# Side-chain swaps in an antibody Fv against plastocyanin

This site on plastocyanin, a small copper-binding electron carrier, poses a mixed chemical problem. It is built mostly from loops, where nonpolar side chains lie among three aspartates, two histidines and an arginine. A binder has to cover the greasy patches without stranding the polar groups beside them.

Target sequence: MTGALLVTGVQATGHLVSQKGRAFQPGSLTIQRGETVVIVNDDSDLLHHLYVESEAFSYDSGDQVPGSRTAVTFPQTGMFQVLCGIHPKMKLNVRVN

Starting Fv: VH: QVQLQESGPGLVKPSETLSLTCTVSGFTETGYSDHWVRQAPGKGLEWLGVIYSSGYTAYNTPFTSRLTISVDTSKNQFSLKLSSVTAADTAVYYCARAAYYSDTHWGQGTLVTVSS VL: EIVLTQSPDFQSVTPKEKVTITCRASQSVDRMLHWYQQKPDQSPKLLIKHASTLASGIPSRFSGSGSGTDFTLTINSLEAEDAATYYCQQSFSVTSTFGQGTKLEIK

Predicted structure:
């Protein structure tokens, strides 16, 4: 169990972000340290490739096929950008408190 | 020293199913995609379809009713089945593996002739 | 479907000359456009990945440029071994496509 999140309320399962129209929707969010963001590829004909590069941690999803769900856990406080290696204009800003 | 090798019958009768297997060795990147491409004699390259290690597939539109691509990740193999073949399906068939951080690697190609 | 149209279909060229081949996409493919060389009776060989990145082992006389819909492959000083057919390919969509090919012959 991701801590006690499934028993503590509506947000116990994490945050949902859509990749649609070659954009992250929403384009920014605020989460608490240790929380997980689930990114869904909602572009039915496009591949995406999610990554995070920072001094605090890094993440690389590999190829995100249409309909896939990718979970990214943010272990450190700070400001992070989630990017797409295929579509360089795609950016999700994540503030982690 | 990544190597891809196509295998399967070189002659297939009309209306039957063309079946090929590609065996991959020496590849170490995860998150790859496996492709089939063909080339009829004297013609250009025609992309047929792709399978990801996850099992997700996408096919070139004219082939969606006849083409099945499958993967056996434990054997580093992927396969092509093309049903109801005609003489128009005579071509050299190539397998290829692509990944974001690696160059695409191709098999040597295998000629499949559809003839009575 | 994303259609890739190459120009010219055929070119007869003299060694040491600069050769330019173009590829136009029917819609933007960003930088997900790749170039291949194919010699008779051989598999295609990757030359350029992601519009402009030279593949491993490819001579520096080859270069690529462009983004969006218009792309160019350049051979800056043609060598006899460069006689081949050249293809562009897009991987922007999960359903990839190839251009029709450009055949390059030595005079």
């Amino acid at each position: 169990m991701t801590g006690a999140l499934l028993v503590t309320g509506v947000q116990a399962t994490g945050h949902l972000v859509s990749q649609k129209g070659r954009a992250f929707q929403p384009g920014s969010l605020t989460i608490q340290r240790g929380e997980t963001v689930v990114i869904v590829n909602d572009d039915s004909d496009l591949l995406h490739h999610l990554y995070v590069e920072s001094e605090a941690f890094s993440y690389d999803s590999g190829d995100q096929v249409p309909g896939s769900r990718t979970a990214v856990t943010f272990p450190q406080t700070g400001m992070f950008q989630v990017l797409c290696g295929i579509h360089p204009k795609m950016k999700l800003n994540v503030r982690v408190n | 020293q990544v190597q891809l090798q196509e295998s399967g019958p070189g002659l297939v009768k009309p209306s039957e199913t063309l079946s090929l297997t590609c065996t991959v060795s020496g590849f170490t990147e995860t998150g790859y995609s496996d492709h089939w491409v063909r080339q009829a004699p004297g013609k250009g390259l025609e992309w047929l379809g792709v399978i990801y290690s996850s099992g997700y597939t996408a096919y070139n539109t004219p082939f969606t009713s006849r083409l099945t691509i499958s993967v056996d990740t434990s054997k580093n193999q992927f396969s092509l089945k093309l049903s109801s073949v005609t003489a128009a399906d005579t071509a050299v068939y190539y397998c290829a593996r692509a990944a974001y951080y690696s160059d695409t690697h191709w098999g040597q190609g295998t000629l499949v002739t559809v003839s009575s | 479907e994303i259609v890739l149209t190459q120009s010219p279909d055929f070119q007869s060229v003299t060694p040491k000359e600069k050769v330019t081949i173009t590829c136009r996409a029917s819609q933007s493919v960003d930088r997900m456009l790749h170039w291949y060389q194919q010699k008779p009776d051989q598999s295609p060989k990757l030359l350029i990945k992601h519009a402009s990145t030279l593949a491993s082992g490819i001579p520096s006389r080859f270069s690529g440029s462009g983004s969006g819909t218009d792309f160019t492959l350049t051979i800056n000083s043609l060598e006899a071994e460069d006689a081949a057919t050249y293809y562009c390919q897009q991987s922007f969509s999960v359903t990839s496509t190839f251009g029709q090919g450009t055949k390059l012959e030595i005079k």

All structures and binding outcomes here are computed predictions, with no affinity measurements behind them. HC and LC mark the binder's heavy and light chains, and numbering runs sequentially along each chain. Each design makes one swap in the reference, the best design so far.

## LC T to H at position 95

LC T95, in CDR-L3, has no steady contact with the target. The histidine variant is predicted to bind more tightly than the starting design and becomes the reference.

LC H95 hydrogen bonds to target D45, and LC S93 gains a bond to the same side chain, while LC V94 loses contact with target L46. The benefit probably comes from a side chain long enough to reach D45.

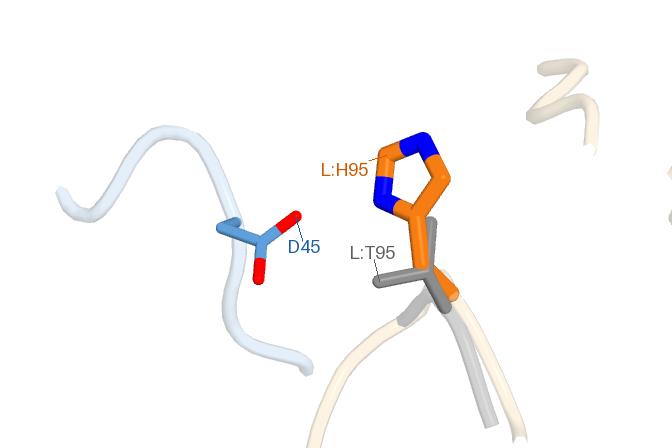
LC T to H at position 95 beside target D45, with the old side chain in gray, the new one in orange and the target in blue. These views use one predicted model apiece and draw its polar contacts as dashes; the text goes by what most predictions agree on, which may be fewer bonds.

## HC Y to L at position 56

HC Y56, in CDR-H2, rests against target V65 and P66. With leucine in its place, predicted binding suffers badly, and tyrosine stays.

The modelled complex is too uncertain for its contacts to be read. Leucine is nonpolar, but it may lack the broad, flat face needed to cover this patch.

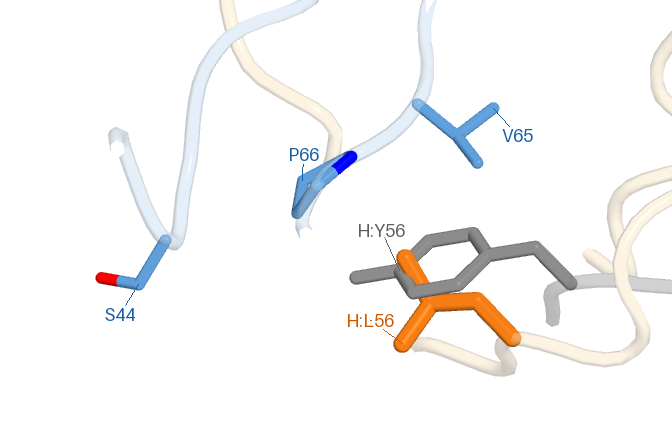
HC Y to L at position 56, with target S44, V65 and P66.

## HC Y to I at position 56

This design puts isoleucine in place of the same ring over target V65 and P66. The computed outcome is a steep decline in binding, and the reference is unchanged.

No reliable binding arrangement emerges. Isoleucine branches closer to the backbone than leucine, yet both fare poorly, suggesting that hydrophobicity alone is insufficient here.

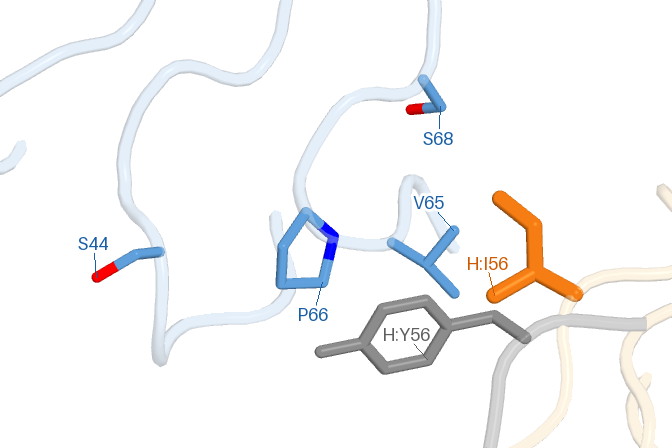
HC Y to I at position 56, with target S44, V65, P66 and S68.

## HC S to D at position 54

HC S54, also in CDR-H2, only grazes target V65. Once it becomes aspartate, the binder is expected to grip far more loosely than the reference, so serine is kept.

The variant cannot be placed with confidence, and the faint original contact does not explain so large a loss. A carboxylate may be costly to strip of water beside a nonpolar valine.

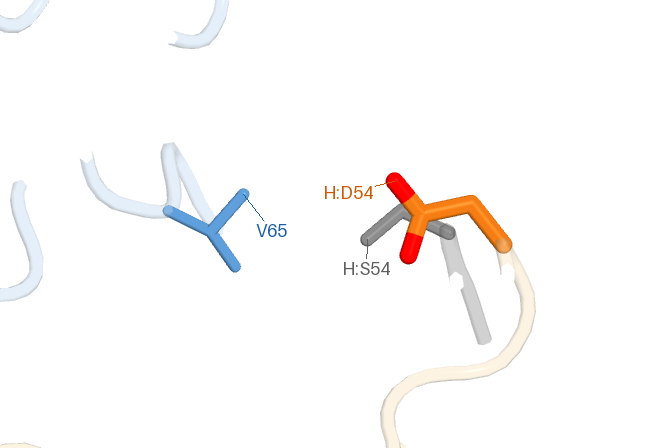
HC S to D at position 54 near target V65, with the variant laid onto the earlier design's pose.

## HC Y to F at position 100

HC Y100, in CDR-H3, lies against target H49 and hydrogen bonds to the backbone of G85. The phenylalanine variant is predicted to bind more tightly and is carried forward.

HC F100 gives up the hydrogen bond and sits against target H49, G85 and I86. A buried hydroxyl must repay the cost of leaving water, and this one perhaps does not, whereas the plain ring can settle beside I86.

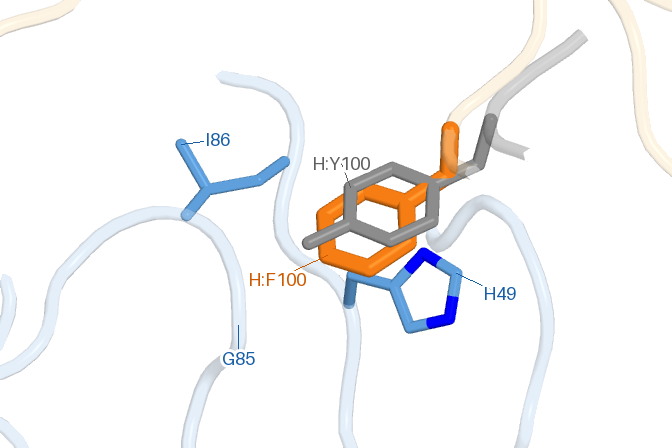
HC Y to F at position 100, with target H49, G85 and I86.

## LC D to L at position 30

LC D30, in CDR-L1, forms a salt bridge with target R22. On the swap to leucine, modelled binding suffers severely, and aspartate remains.

The prediction yields no trustworthy complex. Leucine resembles aspartate in its branching but cannot pair with arginine, so the missing charge is the likely cause.

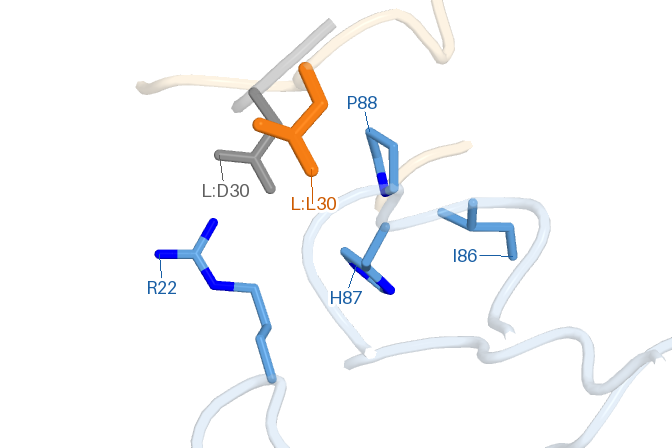
LC D to L at position 30, with target R22, I86, H87 and P88.

## LC V to H at position 94

Histidine replaces LC V94, a CDR-L3 residue that touches target D45 and P66 and shares a backbone-to-backbone hydrogen bond with D45. The outcome is a large decline in predicted binding, and the swap is dropped.

LC H94 contacts target D45, L47 and P66, but the backbone bond is gone, as is the salt bridge from LC D30 to target R22. New contacts from LC F92 to target H87 and from LC S93 to the D45 backbone do not compensate. The larger side chain probably shifts the light chain's seating.

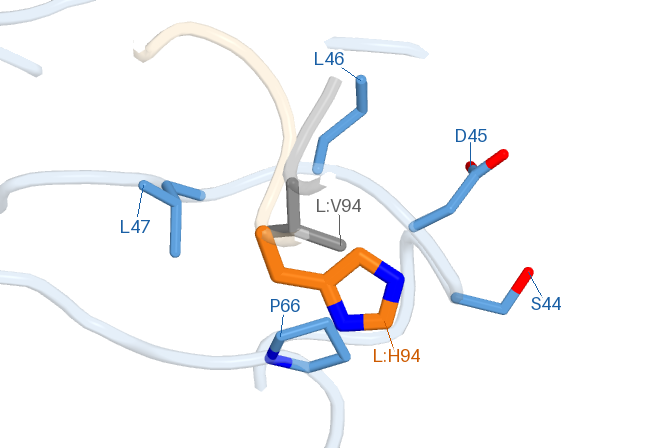
LC V to H at position 94, with target S44, D45, L46, L47 and P66.

## HC G to S at position 31

HC G31, in CDR-H1, makes only glancing contact with target D63. With serine there, the binder is expected to hold the target more tightly, and this design becomes the reference.

HC S31 hydrogen bonds to both the backbone and the side chain of target D63. A small, neutral donor seems well matched to this acidic spot.

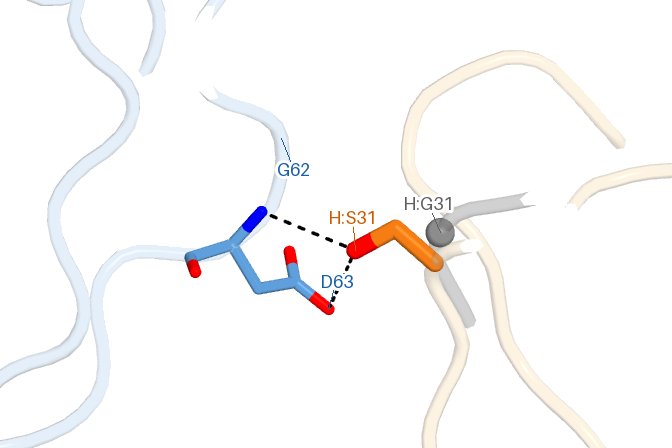
HC G to S at position 31, with target G62 and D63.

## HC S to D at position 31

Aspartate replaces the new HC S31, which bonds to the backbone and side chain of target D63. This variant is predicted to bind much less tightly than the reference, and serine stays.

HC D31 merely brushes target G62 and D63, and HC Y101 loses its packing against target D60. The likely trouble is that a hydrogen-bond donor has become a negative charge facing another negative charge.

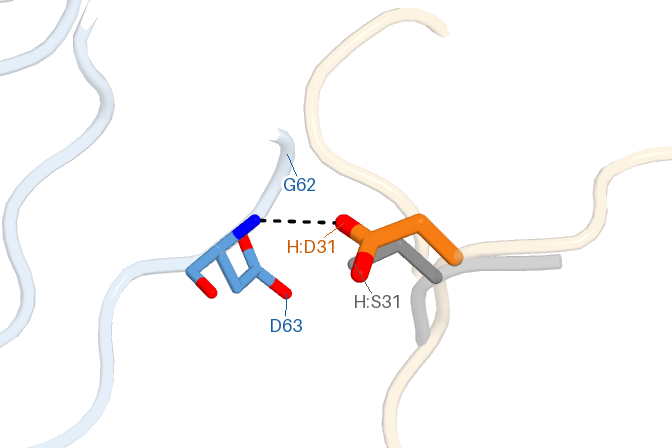
HC S to D at position 31, with target G62 and D63.

## HC Y to M at position 52

HC Y52, in CDR-H2, spans target L47, D63 and V65. With methionine substituted, computed binding suffers, so tyrosine is retained.

HC M52 still meets target L47 and V65 but misses D63, and HC Y101 loses contact with target H49. The flexible chain appears to satisfy the nonpolar residues while covering less surface than the rigid ring.

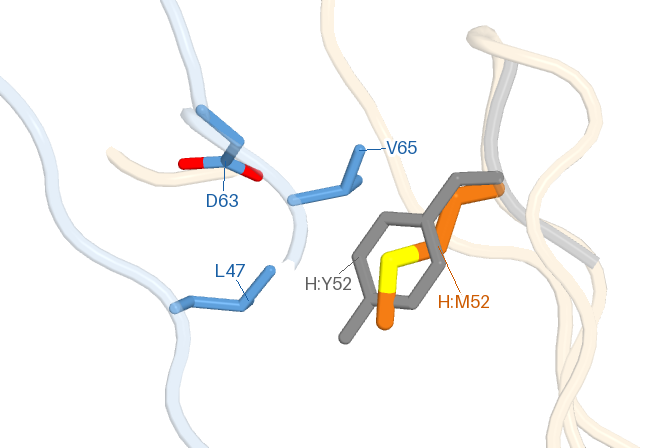
HC Y to M at position 52, with target L47, D63 and V65.

## LC V to Y at position 94

Tyrosine replaces LC V94, which in the current reference touches target D45, L47 and P66 and keeps its backbone bond to D45. The predicted result is a sharp decline in binding, and valine remains.

LC Y94 touches the same residues but loses the backbone bond. LC S93 and LC H95 lose their bonds to the target D45 side chain, although S93 gains one to its backbone, and HC Y101 parts from target H49. As with histidine, a ring seems too bulky to let the two backbones meet.

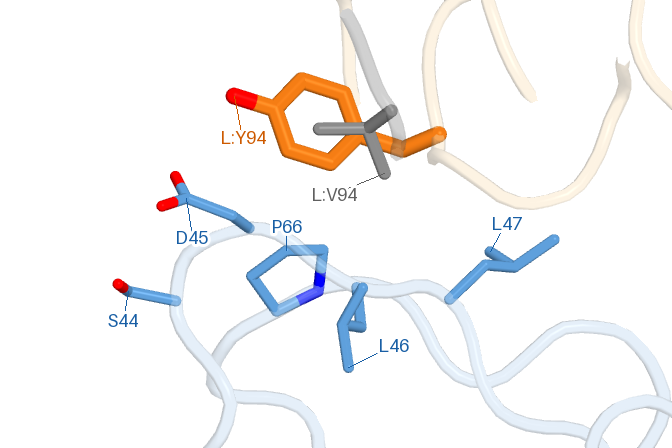
LC V to Y at position 94, with target S44, D45, L46, L47 and P66.

## LC H to P at position 95

LC H95 hydrogen bonds to target D45. Once proline takes its place, the binder is expected to grip far more loosely, and the reference stands.

No dependable pose is available to inspect. Proline cannot donate a hydrogen bond and restricts the backbone, so it may distort the stretch of CDR-L3 that engages target D45.

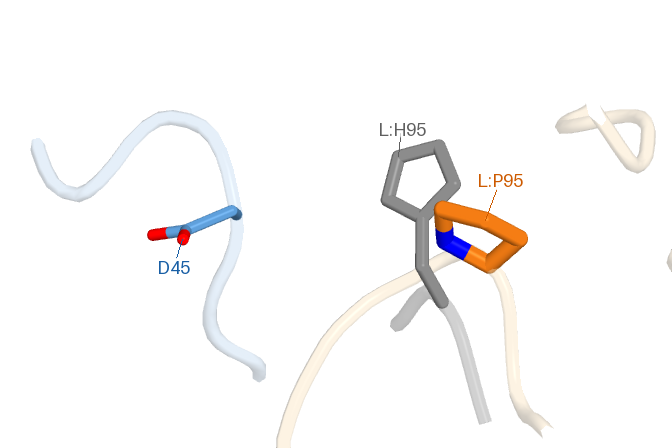
LC H to P at position 95, with target D45.

## HC Y to F at position 56

This swap removes the hydroxyl from HC Y56, which covers target V65 and P66. The phenylalanine variant is predicted to bind about as tightly as the reference, which keeps its tyrosine.

HC F56 preserves both contacts, though HC Y101 no longer touches target H49. Set beside leucine and isoleucine, this suggests that the aromatic ring matters and the hydroxyl is dispensable.

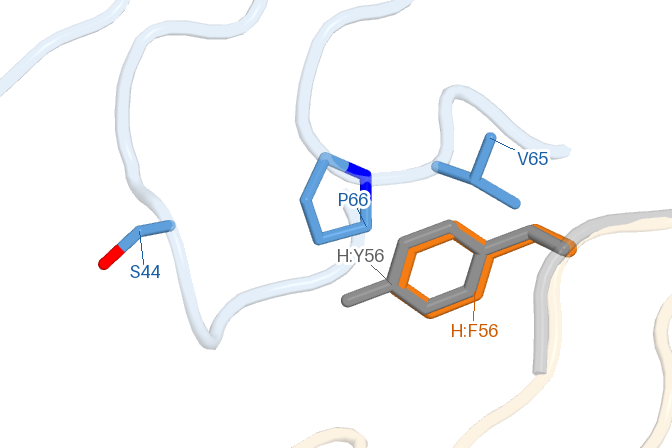
HC Y to F at position 56, with target S44, V65 and P66.

## LC F to V at position 92

LC F92, in CDR-L3, leans on target R22, L46 and H87. On the swap to valine, modelled binding improves, and the design becomes the reference.

LC V92 trades those contacts for a backbone-to-backbone hydrogen bond with target L47. Further hydrogen bonds appear between LC S28 and target R22, LC D30 and target H87, and LC S93 and the backbone of target D45. The smaller side chain plausibly lets both light-chain loops approach more closely.

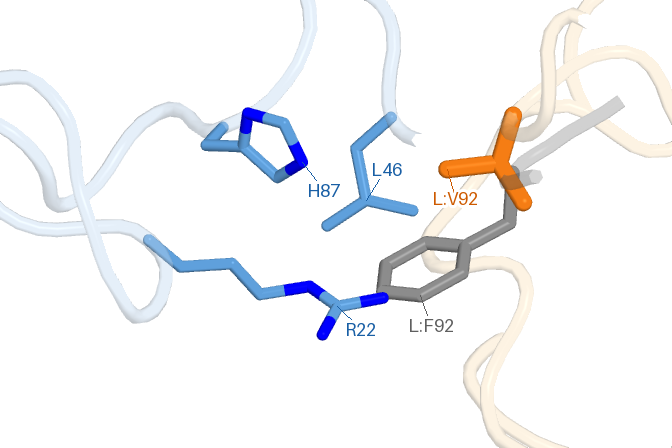
LC F to V at position 92, with target R22, L46 and H87.

## LC R to H at position 31

Histidine replaces LC R31, a CDR-L1 residue that hydrogen bonds to the backbone of target G85. The computed outcome is essentially no change in binding, and arginine stays.

LC H31 bonds to the backbones of target G85 and I86 and also rests on I86. The added contacts bring no evident gain, perhaps because either residue already satisfies this loop's backbone.

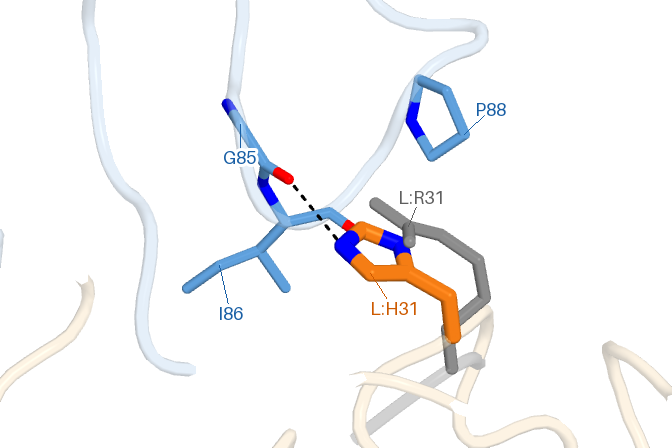
LC R to H at position 31, with target G85, I86 and P88.

## HC S to D at position 31, alongside LC V92

In the reference carrying LC V92, HC S31 hydrogen bonds only to the backbone of target D63. Once aspartate replaces it, the binder is expected to hold more loosely, so serine is kept.

HC D31 retains the backbone bond and touches target G62, while LC V92 gains contact with target H87. However, the new carboxylate lies close to that of target D63. Repulsion would fit the losses in both backgrounds, although this one is milder.

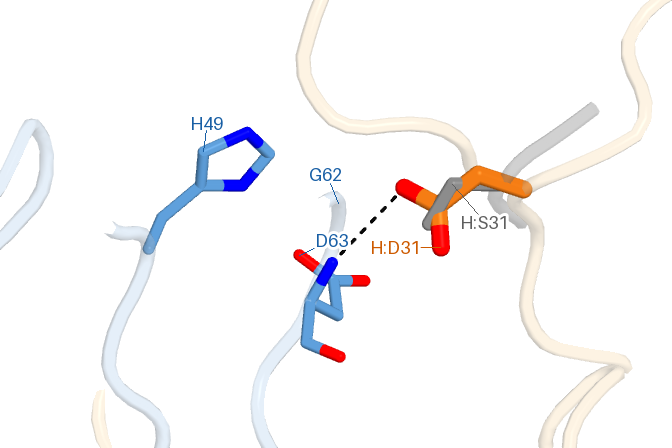
HC S to D at position 31, with target H49, G62 and D63.

## LC H to Y at position 95

Tyrosine replaces LC H95, a hydrogen-bond partner of target D45. The variant is predicted to bind about as tightly as the reference, and histidine is retained.

LC Y95 lies against target D45 without a hydrogen bond, and LC S93 loses its bond to that side chain. Packing can apparently substitute for polar contact, so reaching D45 may matter more than the kind of interaction.

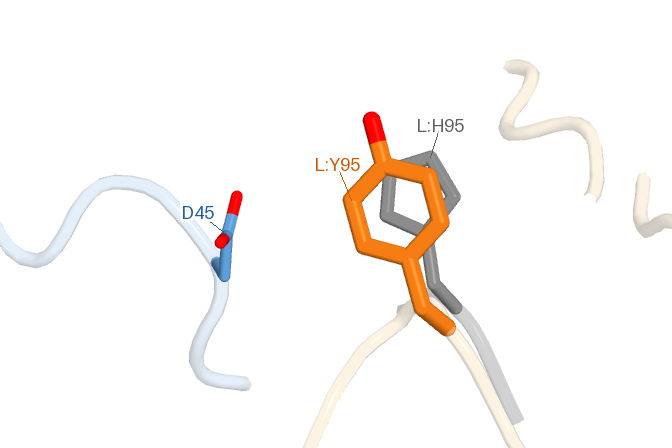
LC H to Y at position 95, with target D45.

## The resulting design and what the predictions favor

The best design carries HC G to S at position 31, HC Y to F at position 100, LC F to V at position 92 and LC T to H at position 95. Its predicted binding is far better than that of the starting Fv, and its interface is modelled with confidence.

Final Fv: VH: QVQLQESGPGLVKPSETLSLTCTVSGFTETSYSDHWVRQAPGKGLEWLGVIYSSGYTAYNTPFTSRLTISVDTSKNQFSLKLSSVTAADTAVYYCARAAFYSDTHWGQGTLVTVSS VL: EIVLTQSPDFQSVTPKEKVTITCRASQSVDRMLHWYQQKPDQSPKLLIKHASTLASGIPSRFSGSGSGTDFTLTINSLEAEDAATYYCQQSVSVHSTFGQGTKLEIK

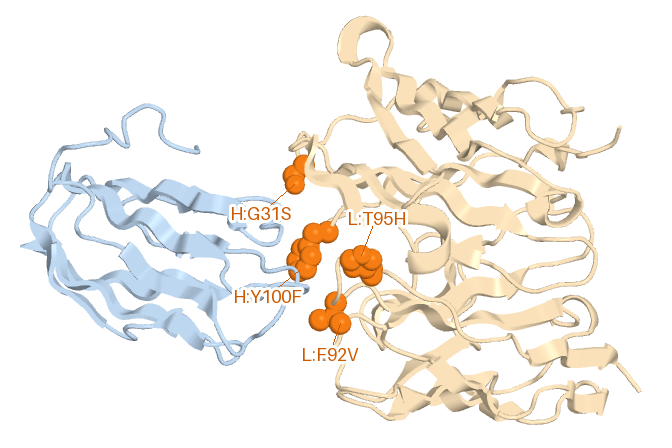
The whole final complex, with the target in pale blue, the binder in pale orange and the side chains that differ from the start as orange spheres.

On the heavy chain, the predictions favor aromatic rings: tyrosine at HC 52 across target L47, D63 and V65, tyrosine or phenylalanine at HC 56 over target V65 and P66, and phenylalanine at HC 100 against target H49, G85 and I86. A small, neutral donor at HC 31 suits target D63. HC Y101, on target H49 and D60, and LC M32, on target I86, also belong to the interface, but alternatives are untested.

On the light chain, they favor compact valines at LC 92 and LC 94, where the backbone bonds to target L47 and D45, and aspartate at LC 30 opposite target R22. Histidine or tyrosine at LC 95 reaches target D45 alongside LC S93, and arginine or histidine at LC 31 serves the backbone of target G85.

The predictions argue against aspartate at HC 31 or HC 54, nonaromatic replacements at HC 52 or HC 56, a nonpolar residue at LC 30, bulky rings at LC 94 and proline at LC 95.